# Editing a nanobody against phosphoenolpyruvate–glycerone phosphotransferase

The target was phosphoenolpyruvate–glycerone phosphotransferase from Bacillales.

Target sequence: MAGNQVAILLISHVETLAEGARELLQQANPEVGVYACGGLDGGEIGTSVDRIEAIVKEIDPEDAILIFYDIGSAKMNAEMVQEMYEGRNIAICNAPLIEGGYVATVTAGLGTSSLAKVKREAEEGYSKEG

Starting nanobody, numbered sequentially along the chain: EVQLVESGGGLVKPGGSLRLSCAASGFTVSSVNMAWFRQAPGKEREFVSAILYDGRIYYADSVKGRFTISRDNAKNSLYLQMNSLRAEDTAVYYCAAVVRPSSGIDLAYWGQGTLVTVSS

In silico complex, binder last:
């Protein structure tokens, strides 16, 4: 495929919750990149700009990124990372992590879906402000 | 109790300057990530600037070179120096912090906002 896919990045304050969500959503389409980020160094609950940045660097630079988060503090950290990579096609989705992430993963697997479309489909009926 | 109280907003002409302040209580400003956001009427809240616990500083492209974020540990306060103000900078400006209470869960805290109006 000559082009950009939409990767799904799941951020949670709890590392095992983010990874569990990743495993669940990956079943929606094995060809969509689904990534997890969660917790702090030492296994503490929280979110880290450094850890989010590390995952963003792992994702194919040609891919767009749609970020989901669990609670509002994770959103603020995601917004900081988005600004660090302004040339990168990154959006933050205000839909719930699991329900919205599932819709986004299915939509991203539909071949020609843009980042804007994937985000809109996930947010339809589930939008939140954090 | 965590509290953030913004001040320093007001009416200013294009090209002018304002300095916003955010007095913090319940945590130490140098121990957490802090940011300024703004919301213009009818628009979504947008990022303006952040200063991280380790001292890294970020700015939205729209404000780079005009705004300077800083903190003062002695006064436990966050600041935003806004220079060369433009009409599009008109917004309610919010101070925000991600604070981890002793329970170990990070939470986002927001101030009530301070209005900046840039108009002839």
């Amino acid at each position: 495929m000559a082009g950009n896919q939409v990767a799904i990045l799941l951020i949670s304050h709890v590392e095992t919750l983010a990874e569990g969500a990743r495993e669940l959503l990956q079943q929606a389409n094995p060809e969509v990149g689904v990534y997890a980020c969660g917790g702090l160094d030492g296994g503490e609950i929280g979110t880290s700009v450094d850890r989010i940045e590390a995952i963003v660097k792992e994702i194919d630079p040609e891919d767009a990124i749609l970020i989901f988060y669990d609670i509002g503090s994770a959103k603020m950290n995601a917004e900081m990372v988005q600004e660090m990579y302004e040339g990168r096609n990154i959006a933050i989705c205000n839909a719930p992590l699991i329900e919205g992430g599932y819709v986004a993963t299915v939509t991203a697997g539909l071949g020609t879906s843009s980042l804007a479309k994937v985000k809109r489909e996930a947010e339809e009926g589930y939008s939140k402000e954090g | 109790e965590v509290q953030l109280v913004e001040s320093g907003g007001g009416l200013v002409k294009p090209g002018g300057s304002l300095r916003l302040s955010c007095a913090a209580s319940g945590f130490t400003v140098s121990s957490v990530n802090m940011a300024w956001f703004r919301q213009a009427p009818g628009k979504e809240r947008e990022f303006v600037s952040a200063i991280l616990y380790d001292g890294r500083i970020y700015y939205a492209d729209s404000v780079k070179g005009r705004f300077t974020i800083s903190r003062d540990n002695a006064k436990n306060s966050l600041y935003l120096q806004m220079n060369s103000l433009r009409a599009e900078d008109t917004a309610v400006y919010y101070c925000a912090a991600v604070v981890r209470p002793s329970s170990g869960i990070d939470l986002a805290y927001w101030g009530q906002g301070t209005l900046v109006t840039v108009s002839s």

All structures and binding effects described here were predicted by computation, and none was measured.

## Trial 1: asparagine in place of Arg100

In the binder's CDR3, Arg100 lay against target Leu40 and formed a salt bridge with Glu44. With asparagine, computed binding went down relative to the starting design, which remained the parent. The complex could not be modelled reliably, but the lost charge pairing was a plausible cause.

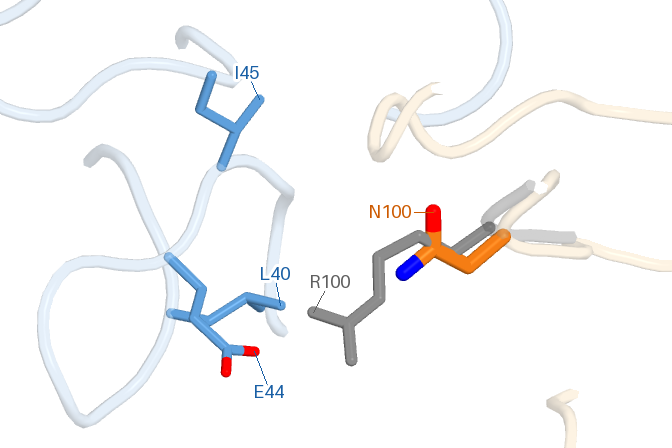
Binder Arg100 (gray) and its replacement asparagine (orange), with target Leu40, Glu44 and Ile45 (blue). Each close-up shows one of several predicted models, with close polar atoms joined by dashes; the text counts only contacts that most of the models share.

## Trial 2: valine in place of Ile105

Ile105, also in CDR3, touched target Ile45. The predicted effect of valine was negative, and the edit was dropped. No dependable binding geometry emerged; the shorter side chain may have weakened a hydrophobic contact.

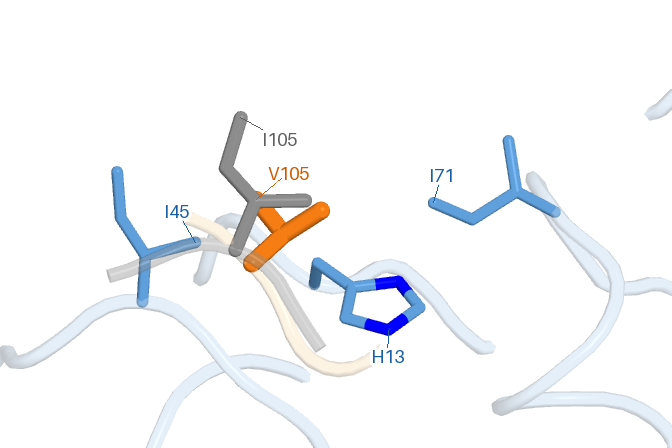
Valine in place of Ile105, with target His13, Ile45 and Ile71.

## Trial 3: threonine in place of Ala108

Ala108 of CDR3 rested against target Ser73. Threonine decreased predicted affinity, so alanine stayed. The binder's placement was uncertain, though a side chain branching so near the backbone may have fitted poorly here.

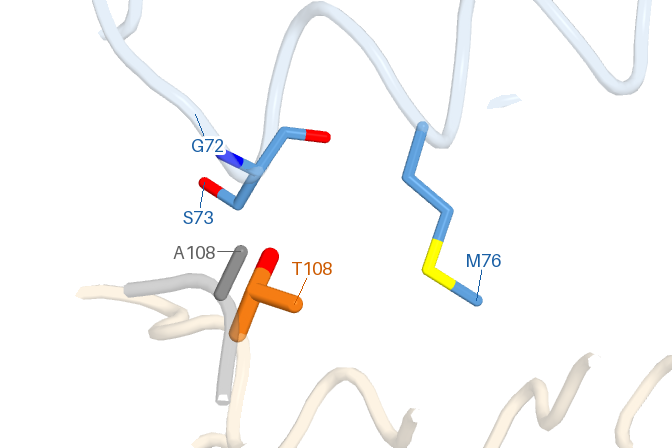
Threonine in place of Ala108, with target Gly72, Ser73 and Met76.

## Trial 4: alanine in place of Arg100

This edit cut the CDR3 side chain that met target Leu40 and Glu44 to a methyl group. Computed binding went down, and the parent stood. There was no trustworthy structure, but alanine and asparagine together suggested that arginine's charge or reach mattered.

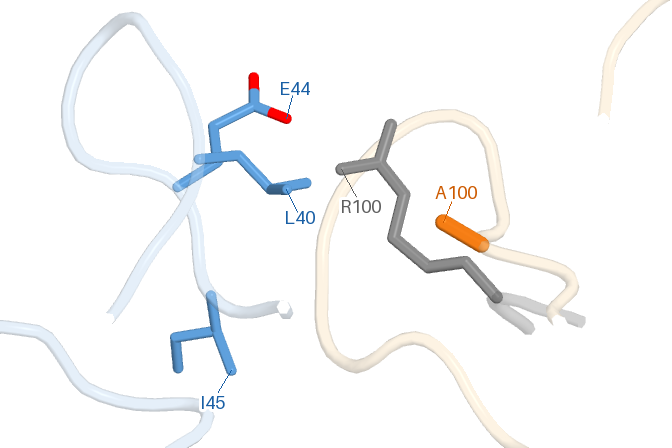
Alanine in place of Arg100, with target Leu40, Glu44 and Ile45.

## Trial 5: tyrosine in place of Val98

Val98 in CDR3 contacted Met76 on a target helix. Tyrosine had a negative predicted effect and was discarded. Its contacts could not be established; the ring may have been too bulky.

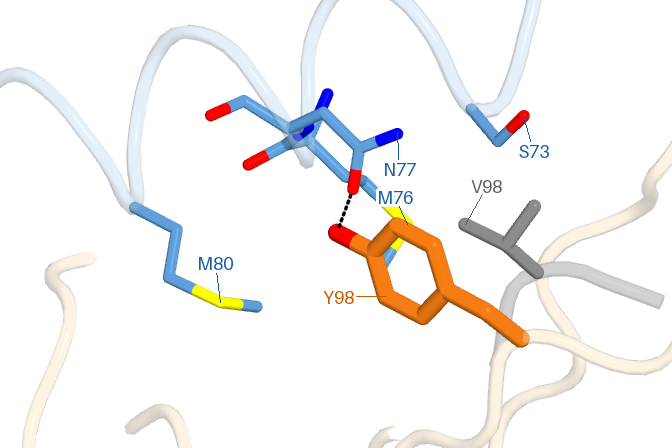
Tyrosine in place of Val98, with target Ser73, Met76, Asn77 and Met80.

## Trial 6: tyrosine in place of Arg56

From CDR2, Arg56 formed salt bridges with target Asp50 and Glu53. Predicted affinity decreased with tyrosine, and arginine was retained. The modelled complex was unreliable, but a neutral ring probably suited this acidic patch less well.

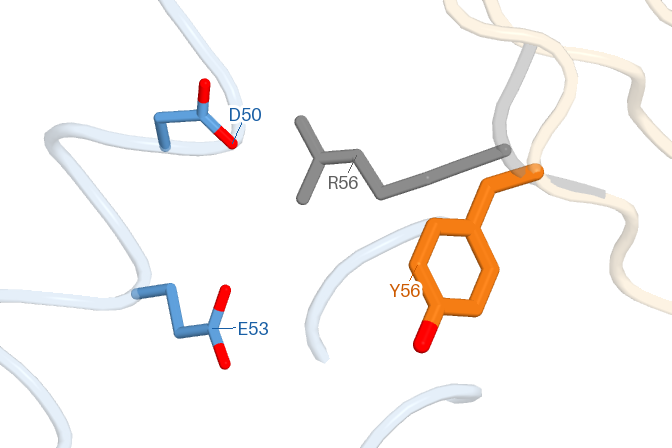
Tyrosine in place of Arg56, with target Asp50 and Glu53.

## Trial 7: tyrosine in place of Leu52

Leu52 of CDR2 only grazed target Val49 and Met80. Tyrosine sent computed binding down, leaving the parent unchanged. No clear arrangement was predicted, and there may have been less room than the light contact implied.

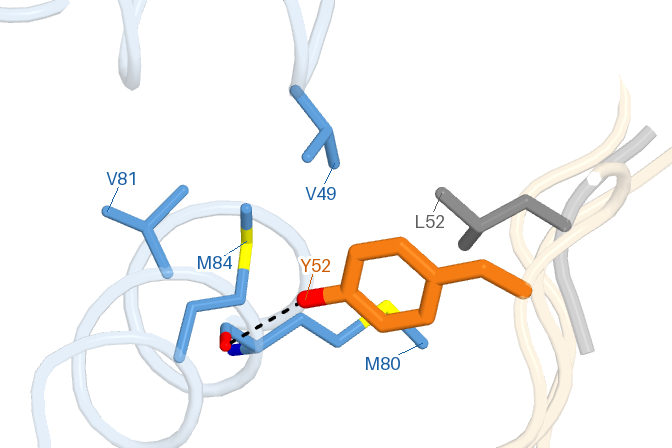
Tyrosine in place of Leu52, with target Val49, Met80, Val81 and Met84.

## Trial 8: serine in place of Arg56

A small polar residue replaced the CDR2 arginine paired with target Asp50 and Glu53. The predicted effect was negative, and serine was set aside. Although its contacts were unresolved, losses with both large and small neutral residues pointed to a need for positive charge.

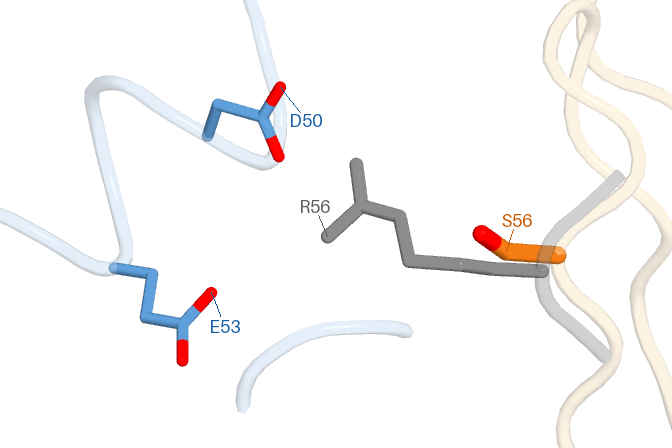
Serine in place of Arg56, with target Asp50 and Glu53.

## Trial 9: tyrosine in place of Asp106

Asp106 in CDR3 touched target Gly46 and hydrogen-bonded to the Thr47 backbone, while its own backbone bonded to Ser73. Predicted affinity decreased, so tyrosine was not kept. The structure was too uncertain to read; a rigid ring may have fitted badly against this target loop.

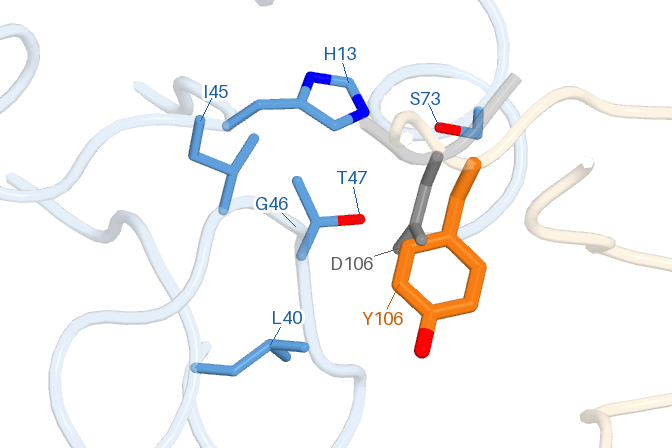
Tyrosine in place of Asp106, with target Gly46, Thr47 and Ser73.

## Trial 10: glutamine in place of Asp106

The same aspartate, beside target Gly46, Thr47 and Ser73, became a longer, neutral amide. Computed binding went up, and this design became the parent.

Gln106 lay against Gly46 and Thr47 and hydrogen-bonded to both the backbone and side chain of Thr47. Its own backbone bonded to target His13. A flexible amide, able to donate and accept hydrogen bonds, probably matched the loop better than aspartate or tyrosine.

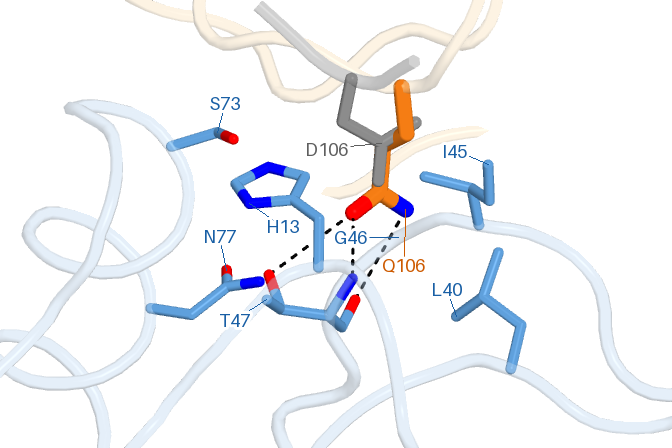
Glutamine in place of Asp106, with target His13, Gly46, Thr47 and Ser73.

## Trial 11: aspartate in place of Ala108

The CDR3 alanine touching target Ser73 gained a carboxylate. The predicted effect was positive, and the edit was carried forward with Gln106.

Asp108 contacted target Gly72 and Ser73 and hydrogen-bonded to the Ser73 backbone. Binder Val98 and Gln106 also settled against Ser73, and binder Tyr58 against target Glu83. Gly72 and Ser73 lay at the start of a helix, where exposed backbone NH groups often favor a carboxylate, which may explain the gain.

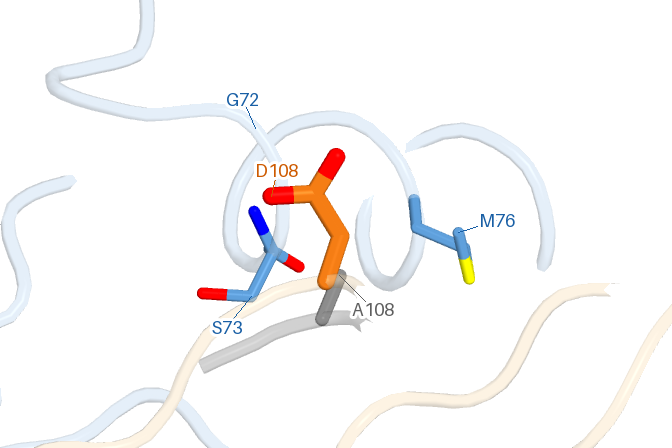
Aspartate in place of Ala108, with target Gly72, Ser73 and Met76.

## Trial 12: aspartate in place of Leu52

In this parent, Leu52 of CDR2 sat against target Met80. Aspartate decreased predicted affinity and was dropped. It scarcely reached Met80, and binder Arg100 lost its packing against target Glu44. Binder Asn33 gained a hydrogen bond to target Asn77, and binder Tyr58 met Met80, but these apparently did not offset placing a charge beside a hydrophobic surface.

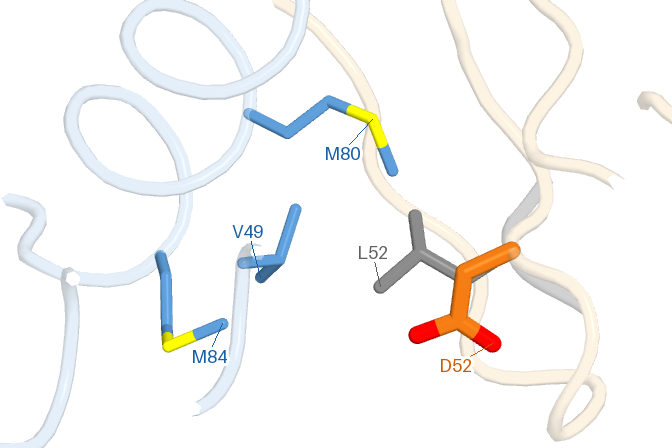
Aspartate in place of Leu52, with target Val49, Met80 and Met84.

## Trial 13: alanine in place of Tyr58

Tyr58 in CDR2 leaned on target Glu83 and Met84. With alanine, predicted affinity increased, making this the new parent. Ala58 still touched both residues, while binder Val98 lost contact with target Ser73. The contacts did not explain the gain, though the ring appeared dispensable.

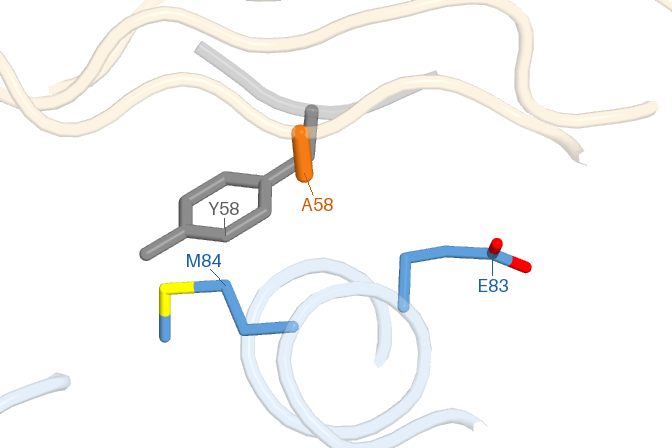
Alanine in place of Tyr58, with target Glu83 and Met84.

## Trial 14: isoleucine in place of Leu52

Leu52 of CDR2 now contacted target Met80 and Met84. Computed binding was essentially unchanged by isoleucine, so leucine stayed. Ile52 kept only the Met80 contact, and binder Asn33 gained a hydrogen bond to target Asn77. Alongside tyrosine and aspartate, this suggested a preference for a medium aliphatic side chain.

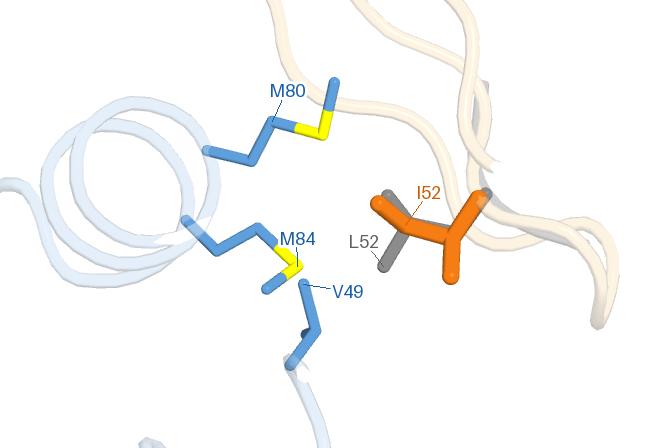
Isoleucine in place of Leu52, with target Val49, Met80 and Met84.

## Trial 15: threonine in place of Asp108

Asp108 in CDR3 touched target Gly72, Ser73 and Met76 and bonded to the Ser73 backbone. The predicted effect of threonine was strongly negative, and aspartate was retained.

Thr108 preserved the hydrogen bond and the Ser73 and Met76 contacts but lost Gly72. Binder Ala58, Val98 and Trp110 parted from target Met84, Asn77 and Met76, respectively. The hydrogen bond alone therefore seemed insufficient. Since threonine had also trailed alanine, its branching may have added to the cost of losing the charge.

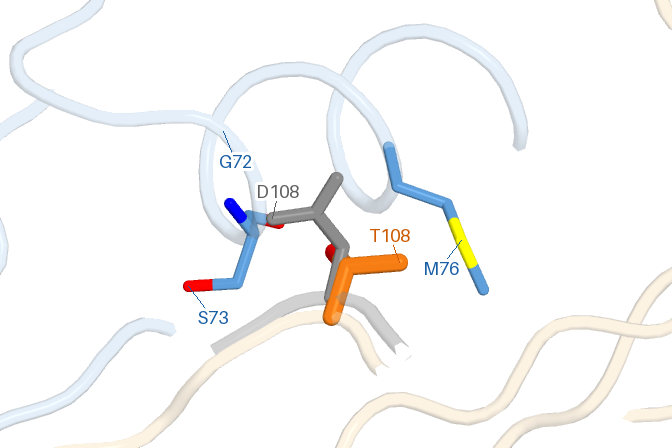
Threonine in place of Asp108, with target Gly72, Ser73 and Met76.

## Trial 16: aspartate in place of Gln106

Gln106 of CDR3 lay along target Gly46, Thr47 and Ser73, bonding to Thr47 and, through its backbone, to His13 and Ser73. Restoring aspartate brought computed binding down, so glutamine stayed.

Asp106 added hydrogen bonds to His13 and Ser73 but nestled only against Gly46. Binder Ile105 gained contact with His13, while binder Val98 and Arg100 lost packing against target Asn77 and Glu44, respectively. Glutamine's broader fit seemed to outweigh extra hydrogen bonds, perhaps also because a carboxylate is costly to remove from water.

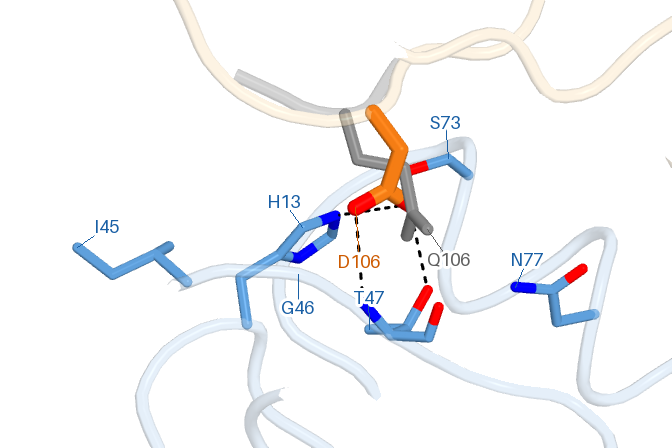
Aspartate in place of Gln106, with target His13, Gly46, Thr47 and Ser73.

## Trial 17: tryptophan in place of Met34

Met34 in CDR1 made only glancing contact with target Met80. Predicted affinity decreased sharply, and tryptophan was discarded. Trp34 likewise just brushed Met80. Binder Ala58 lost target Met84, while binder Val98 and Arg100 gained target Ser73 and Leu40, respectively. These shifts hardly explained so large a loss. This position usually faces the nanobody core, so tryptophan may have distorted the fold.

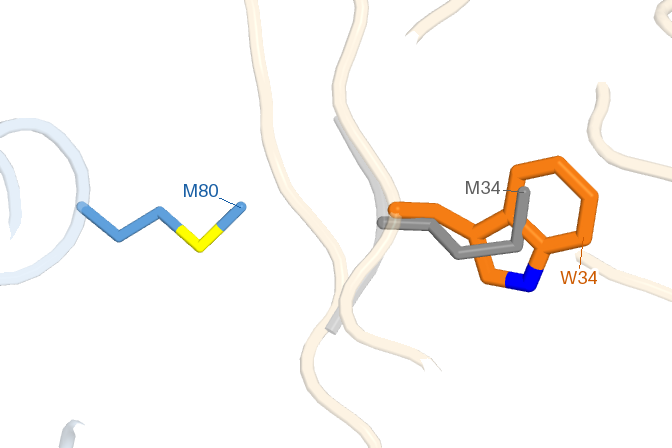
Tryptophan in place of Met34, with target Met80.

## The final design

The best design came from trial 13 and carried alanine in place of Tyr58, glutamine in place of Asp106 and aspartate in place of Ala108. Its computed binding was far above that of the start, and its interface was modelled with confidence.

Final sequence: EVQLVESGGGLVKPGGSLRLSCAASGFTVSSVNMAWFRQAPGKEREFVSAILYDGRIAYADSVKGRFTISRDNAKNSLYLQMNSLRAEDTAVYYCAAVVRPSSGIQLDYWGQGTLVTVSS

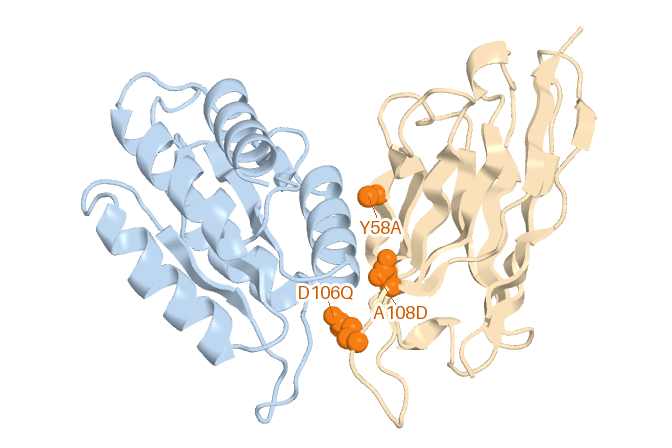
The final complex, with the target pale blue, the binder pale orange and the changed side chains Ala58, Gln106 and Asp108 as orange spheres.

## What this target wants from a binder

In CDR3, the predictions favored glutamine at 106 against the target's Gly46–Thr47 loop and aspartate at 108 beside Gly72 and Ser73. They also favored arginines facing the target's acidic residues, with binder Arg56 at Asp50 and Glu53 and binder Arg100 at Glu44.

Along target Met76, Met80 and Met84, modest nonpolar side chains were preferred at the positions tried: valine at 98, leucine or isoleucine at 52 and alanine at 58. Framework Phe37, Phe47 and Trp110 also met this helix but were never varied. Isoleucine was preferred to valine at binder position 105.

The predictions argued against neutral replacements at binder positions 56 and 100, aspartate at 52, threonine at 108, and bulky aromatic rings at 34, 52, 58, 98 and 106.